Substitutions in a minibinder against a BON domain-containing protein

The target is a BON domain-containing protein from Rhodobacterales, and the sequence used here may be just one domain of it. The binding site spans helical surface and loops, including the N-terminal segment, and is rich in arginine.

Target sequence: MARNWHILRKQDQVTLARHLPPRFDLSASTTLASGDALRLATQIRQDVWRALQKLRGFSPVVEVTQSTGGVQVTAGGRVFGAVPEPVQDRLQAVLDNPKNRARWVRCAGGMQ

The starting design is a minibinder of 63 residues: EEYYVDVYFADSAKEALEVARDMVKEAEEEARENGKELLSSSTIFKDKNGNYIIVMRYYFRRR

In silico complex, binder last:
Amino acid sequence: MARNWHILRKQDQVTLARHLPPRFDLSASTTLASGDALRLATQIRQDVWRALQKLRGFSPVVEVTQSTGGVQVTAGGRVFGAVPEPVQDRLQAVLDNPKNRARWVRCAGGMQ
Amino acid sequence: EEYYVDVYFADSAKEALEVARDMVKEAEEEARENGKELLSSSTIFKDKNGNYIIVMRYYFRRR
């Protein structure tokens, strides 16, 4: 059960955001095999926040969309000021980490 | 005054402890932003399939 998080739902898309409006001042994307959209968004948001928590004003946003090839994920969020180049790489690395990806799908009810 | 339960997963006991610590930090930032006090607790356990499960309990209250 989420705390004071905002859940925005459209036909095939769930967006989980800490503050409104959701905005991607930085973002990275990936595709996952399957899983419940809100459960995926929740797990991904936690790992993204853990990786980027020192970024001033970071307010995570995770957008999960059903697609033909699986589940499309865009993660990142709002920040104050400039985003250093290594932060973008770190965000993408969170999404590309095979251990993270396997755990997210497994815990969201997805199968290989 | 609001009470919340979140459930998280980790691949190891070490990661589970780090998740618990990091999630408290996030909740403390939220409490500070909203002018509230935070009381929290966590339970970490390993299920029969080897998954580490972190149950976080948060209580936000006005001070």

Every structure and outcome here is computed, and none rests on a binding measurement. Each trial is compared with the parent sequence, meaning the best design up to that point.

1. The first substitution is binder tyrosine 3 to arginine, at a first-strand position with no persistent target contact. Per the model, binding moves neither up nor down, and the parent sequence stays. The arginine finds no steady partner either, which probably explains why such a different side chain is tolerated.

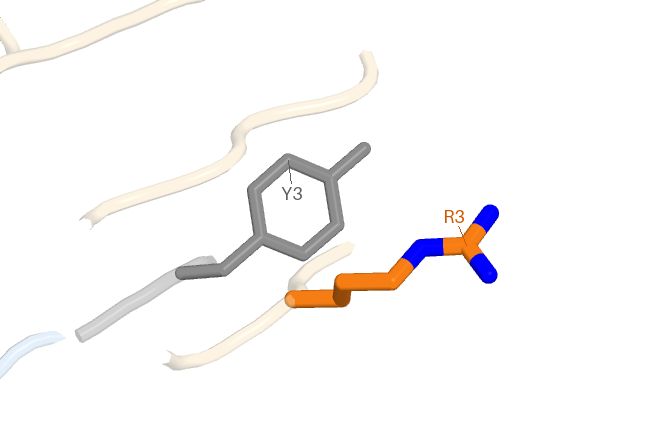
Tyrosine 3 to arginine, with the old side chain gray and the new one orange; target residues, blue in the close-ups, are too distant to appear here. Here and below, any dashes link polar atoms that lie close in one sampled model; the description keeps to bonds found in a majority of the models.

2. This trial pairs valine 7 to glutamate with methionine 23 to arginine. Val7 only grazes the target's Gln43, while Met23, on the binder's helix, rests against target Gln46, Trp49 and Arg50. Predicted binding is reduced, and both substitutions are dropped. The model cannot place the variant reliably, so there are no new contacts to read. A positive charge beside target Arg50 is a plausible problem, but Glu7 could also be responsible.

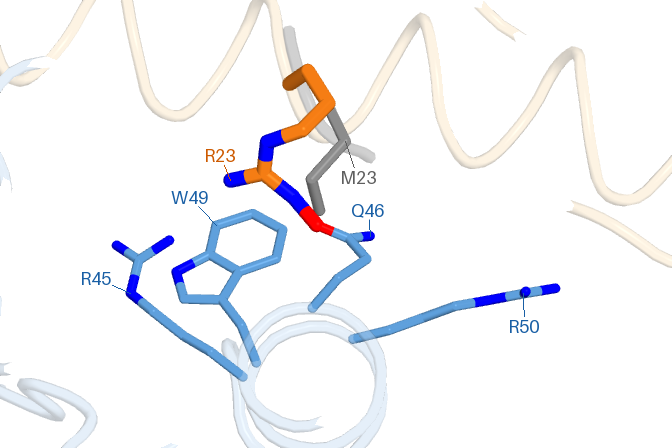
Methionine 23 to arginine, with target Arg45, Gln46, Trp49 and Arg50.

3. Next come alanine 10 to glutamate and lysine 25 to methionine. Ala10 brushes the target's Arg103, and Lys25 brushes its Trp49 and Gln53. The variant is predicted to bind about as well as the parent sequence, which is retained. Glu10 forms a salt bridge with target Arg103 and a hydrogen bond to Gln46, while Met25 stays marginal. However, Glu10 also sits near the target's negatively charged Asp47, and binder Glu15 loses its bridges to Arg50 and Arg103, so gains and losses may cancel.

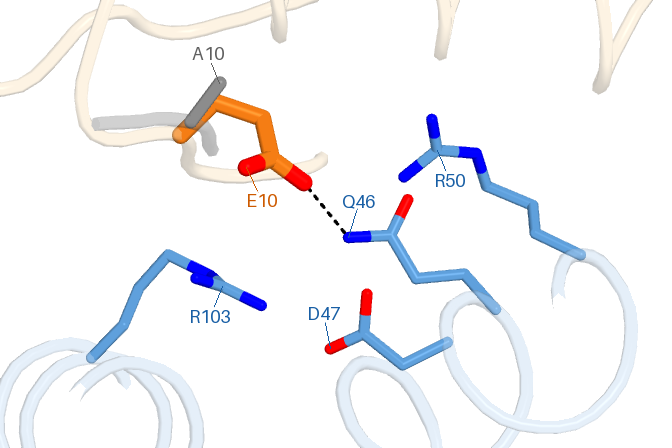
Alanine 10 to glutamate, with target Gln46, Asp47, Arg50 and Arg103.

4. The substitution here is alanine 10 to methionine, at the same position on the edge of target Arg103. Modelled binding falls sharply, so Ala10 stays. No dependable bound structure emerges. Since glutamate is tolerated in trial 3, size alone is an unlikely explanation; a long nonpolar side chain may simply suit this charged neighborhood poorly.

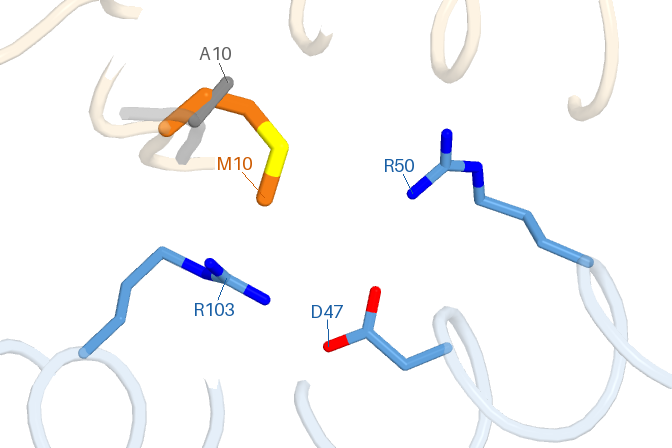
Alanine 10 to methionine, overlaid on the earlier design's pose, with target Asp47, Arg50 and Arg103.

5. Aspartate 11 to glutamate alters a binder loop residue that forms salt bridges with the target's Arg103 and Arg106. Binding is predicted to weaken, and the substitution is discarded. The variant's placement on the target is uncertain. The charge is unchanged, so the likely issue is geometry: an extra methylene adds flexibility and may carry the carboxylate out of position between the arginines.

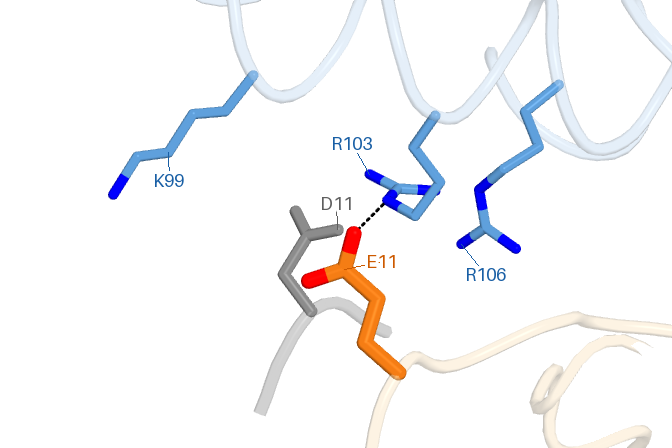
Aspartate 11 to glutamate, with target Lys99, Arg103 and Arg106.

6. On the binder's helix, glutamate 30 to methionine replaces a residue that forms a salt bridge with target Arg3 and a hydrogen bond to Asn4. The variant is a much stronger predicted binder and becomes the parent sequence. Met30 settles against the target's Asn4, Trp5 and Arg18, and nearby contacts with the target's N-terminus rearrange. A flexible, nonpolar side chain can cover both a tryptophan ring and the hydrocarbon stem of an arginine, which appears to be worth more here than an exposed salt bridge.

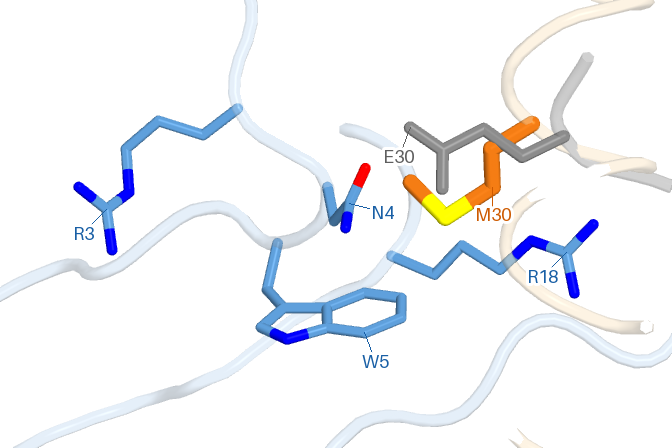
Glutamate 30 to methionine, with target Arg3, Asn4, Trp5 and Arg18.

7. This trial combines phenylalanine 9 to glutamate with glutamate 15 to aspartate. Phe9 lies against target Arg103 and Cys107, with backbone hydrogen bonds to Gln43 and Arg103, and Glu15 pairs with Arg103. In the model, binding drops steeply, and neither substitution is kept. Glu9 still touches Arg103 and Cys107 and adds a salt bridge to Arg106, but the backbone bonds disappear. Asp15 switches to target Arg50. Losing the aromatic ring is the likelier cause, although this pair cannot establish that.

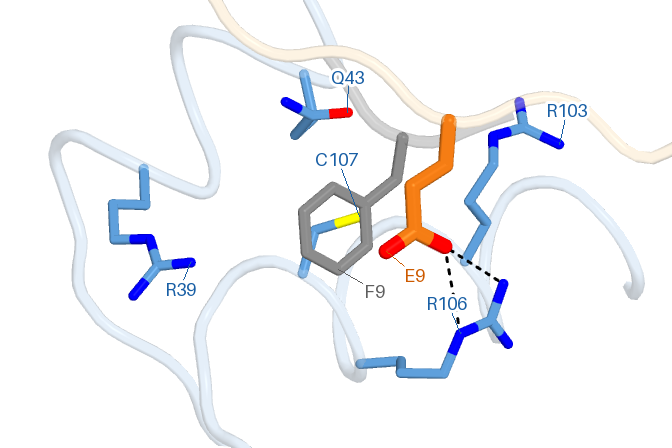
Phenylalanine 9 to glutamate, with target Arg39, Gln43, Arg103, Arg106 and Cys107.

8. The substitutions are valine 7 to alanine and glutamate 33 to phenylalanine. In the current parent sequence, Val7 makes a backbone hydrogen bond to target Gln43, while Glu33 has a salt bridge to Arg18 and a hydrogen bond to His19. Predicted binding is greatly reduced, and both are set aside. Ala7 only skims the target's Thr42 and Gln43, Phe33 hardly reaches His19, and binder Glu29 loses its own bridge to Arg18. Lost charge pairing may be to blame, as may alanine's weaker preference for a strand.

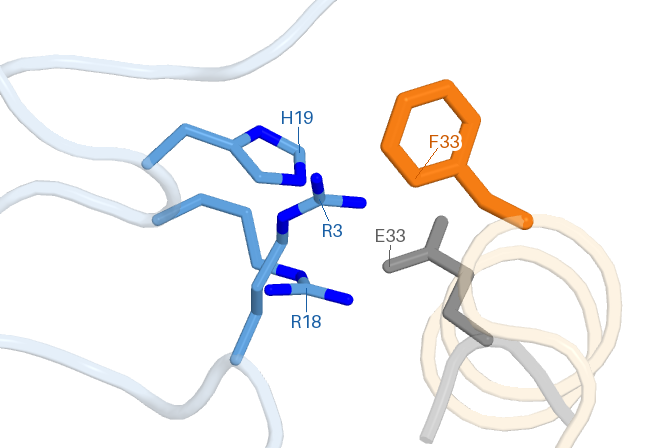
Glutamate 33 to phenylalanine, with target Arg3, Arg18 and His19.

9. Glutamate 29 to alanine comes with asparagine 51 to leucine. Glu29 pairs with the target's Arg18, and Asn51, on the binder's third strand, hydrogen bonds to its Arg106. This variant is a far weaker binder in the model, so the parent sequence stands. Ala29 has little contact with Arg18, and Leu51 leans on Arg103 and Arg106 with no side-chain group able to hydrogen bond. Each substitution removes a polar interaction with an arginine, and either could account for the loss.

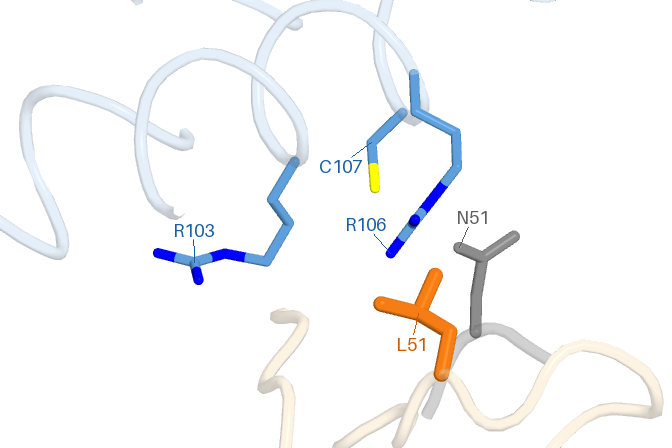
Asparagine 51 to leucine, with target Arg103, Arg106 and Cys107.

10. Two strand neighbors change together: tyrosine 8 to glutamine and phenylalanine 9 to tyrosine. Tyr8 rests on target Gln46, and Phe9 on Arg103 and Cys107. Computed binding moves upward, and this variant is the new parent sequence. Gln8 keeps the Gln46 contact and hydrogen bonds to the backbone of target Thr42. Tyr9 keeps the ring's contacts, lies against Gln43 as well, and hydrogen bonds to Arg39. Adding hydrogen bonds while preserving packing probably outweighs the loss of binder Val7's backbone bond, but the credit belongs to the pair.

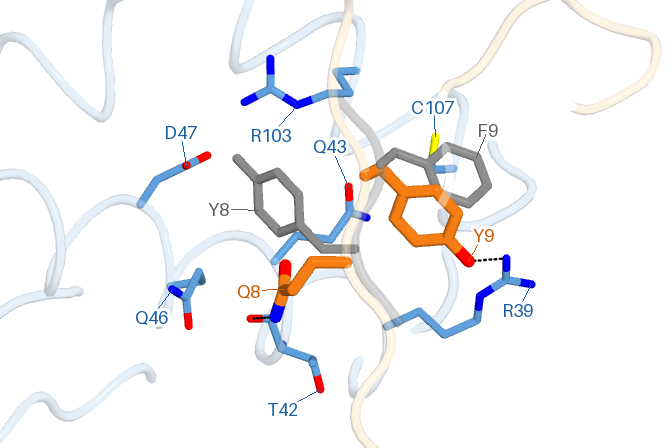
Tyrosine 8 to glutamine and phenylalanine 9 to tyrosine, with target Arg39, Thr42, Gln43, Gln46, Arg103 and Cys107.

11. This trial tests glutamate 26 to glycine with asparagine 51 to leucine. Glu26 lies against target Trp5, Arg18 and Trp49 and forms salt bridges with Arg18 and Arg45. Asn51 bonds to Arg106 and touches Cys107. Binding is predicted to be much weaker, and neither substitution is carried forward. Gly26 retains only slight contact with Trp49, and glycine also tends to destabilize helices. Leu51 again rests on Arg103 and Arg106, while binder Asp11 loses its Arg106 bridge and Tyr9 its Arg39 bond. The damage could come from either site or both.

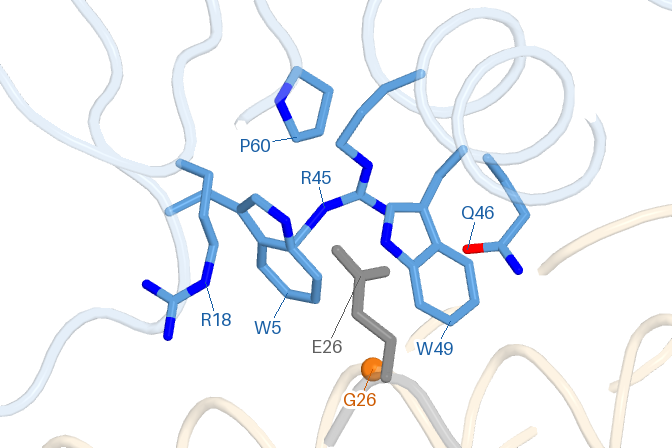
Glutamate 26 to glycine, with target Trp5, Arg18, Arg45 and Trp49.

12. Glutamate 18 to aspartate is paired with leucine 39 to valine. Glu18 now just grazes target Arg50, and Leu39, on the binder's second strand, has no lasting target contact. The variant is essentially no different in predicted binding, and the parent sequence is unchanged. Asp18 is as marginal as the glutamate, and Val39 has no steady partner, so these conservative changes probably have little to disturb.

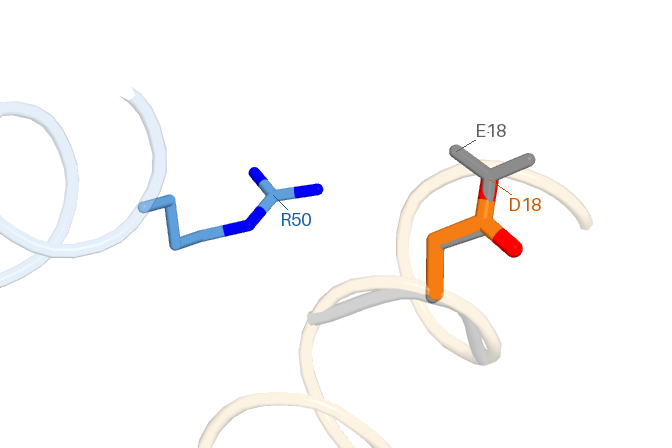
Glutamate 18 to aspartate, with target Arg50.

13. Glutamate 15 to aspartate is now tested alone. In this parent sequence, Glu15 has only glancing contact with target Arg103. Modelled binding holds about level, and Glu15 stays. Asp15 makes no consistent contact, apparently at little cost. This points toward Glu9 as the problem in trial 7, with the caveat that Glu15 makes a salt bridge in that earlier parent sequence.

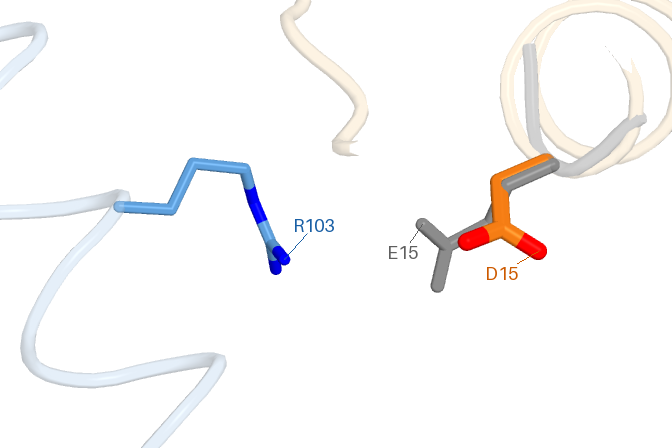
Glutamate 15 to aspartate, with target Arg103.

14. Asparagine 51 to aspartate puts a charge on the residue that hydrogen bonds to target Arg106 and touches Cys107. Predicted binding is reduced, so the asparagine remains. Asp51 forms a salt bridge with Arg106 and keeps the Cys107 contact, so the contacts do not explain the decline. One possibility is that a carboxylate costs more to strip of water, or competes with binder Asp11 for the same arginine.

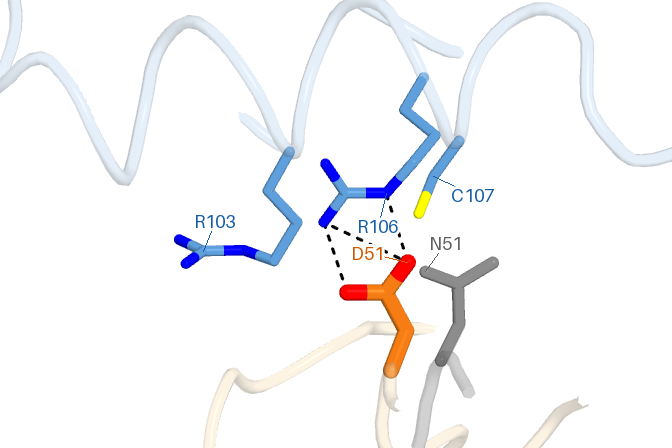
Asparagine 51 to aspartate, with target Arg103, Arg106 and Cys107.

15. Tyrosine 3 to arginine is combined with asparagine 51 to aspartate. Tyr3 has no regular target partner, while Asn51 contacts target Arg106 and Cys107. The variant is a weaker predicted binder than the parent sequence and is not kept. The binder's new Arg3 makes no steady contact, and Asp51 bridges to Arg106 but loses Cys107. Given trials 1 and 14, the aspartate is the probable cause.

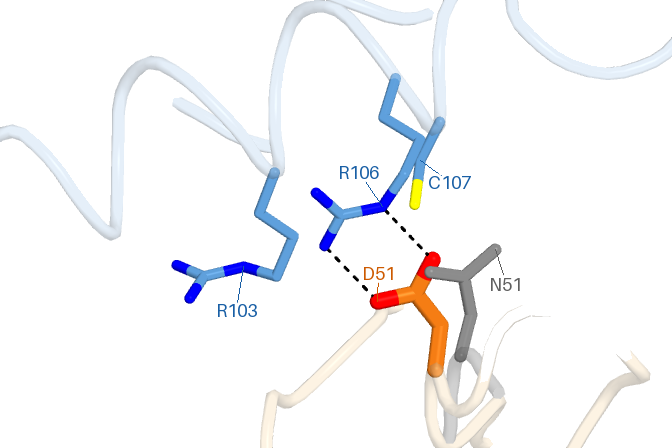
Asparagine 51 to aspartate in the Arg3 variant, with target Arg103, Arg106 and Cys107.

16. Valine 19 to methionine accompanies asparagine 51 to aspartate. Val19 sits at the fringe of target Gln46 and Arg50, and Asn51 has its usual contacts with Arg106 and Cys107. Per the model, binding goes down, and both substitutions are dropped. Met19 reaches target Arg50, while Asp51 pairs with Arg106 and touches Cys107. The result resembles that of Asp51 alone, suggesting that the added packing does not make up for it.

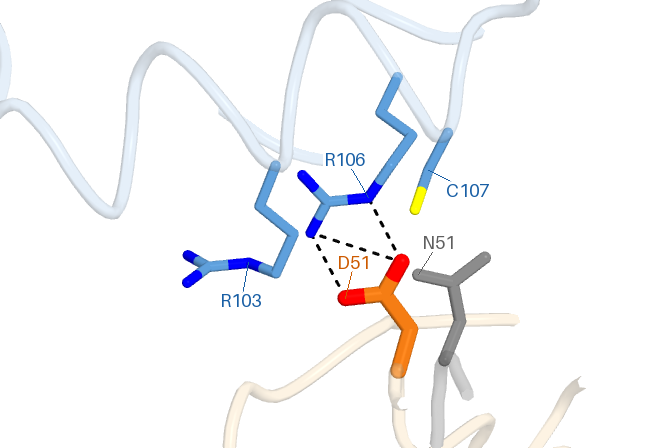
Asparagine 51 to aspartate in the Met19 variant, with target Arg103, Arg106 and Cys107.

17. Glutamate 15 to aspartate and glutamate 18 to aspartate shorten helix residues that lightly touch target Arg103 and Arg50, respectively. Computed binding is about unaltered, and the parent sequence is retained. Asp15 has no stable contact and Asp18 still just brushes Arg50. As in trials 12 and 13, both positions seem peripheral.

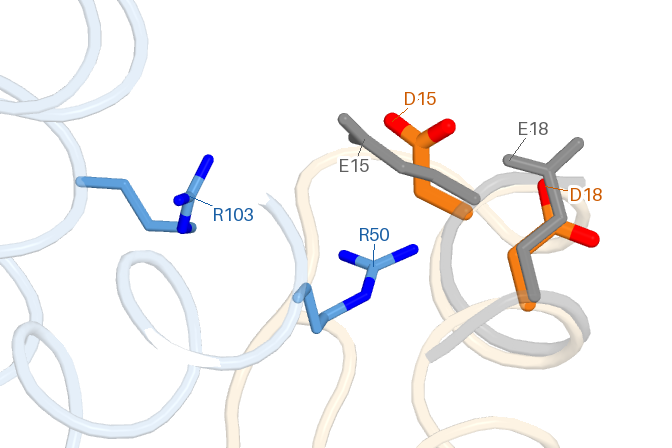
Glutamate 15 to aspartate and glutamate 18 to aspartate, with target Arg50 and Arg103.

The best design overall is the one from trial 10, carrying glutamate 30 to methionine, tyrosine 8 to glutamine and phenylalanine 9 to tyrosine. It is predicted to bind far better than the starting design, and the model is confident in its interface.

Final sequence: EEYYVDVQYADSAKEALEVARDMVKEAEEMARENGKELLSSSTIFKDKNGNYIIVMRYYFRRR

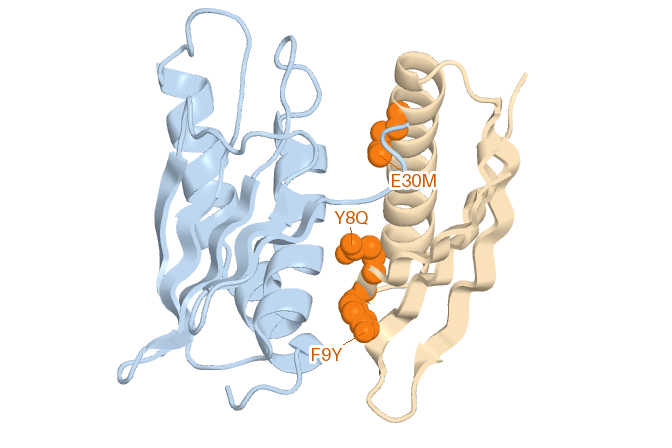
The final complex, with the target pale blue, the binder pale orange and the side chains that differ from the start as orange spheres.

For this target, the predictions favor nonpolar packing at particular spots, surrounded by well-placed polar groups. The clearest preference is for methionine over glutamate at binder position 30, where the final design rests against target Arg3 and Trp5. On the first strand, they favor Gln8 together with an aromatic Tyr9, which hydrogen bond to the target's Thr42 backbone and Arg39 while the ring covers Gln43, Arg103 and Cys107.

Around target Arg103 and Arg106, the model prefers a short acid at binder position 11 and a neutral amide at 51. Along the binder's helix, the acids Glu26, Glu29 and Glu33 converge on target Arg18, with Glu26 also meeting Arg45, Trp5 and Trp49. They look worth keeping, although each is replaced only alongside another substitution. Binder Asp22 and Lys25 contact target Arg50 and Gln53, respectively, while positions 3, 15, 18 and 39 tolerate the changes tried.

The predictions argue against methionine at binder position 10, glutamate at 11 and aspartate at 51. Less conclusively, they disfavor leucine at 51, losing the ring at 9, and the pairing of glutamate at 7 with arginine at 23. Despite the target's many arginines, adding an acid is no dependable route to stronger predicted binding, even when it makes a new salt bridge.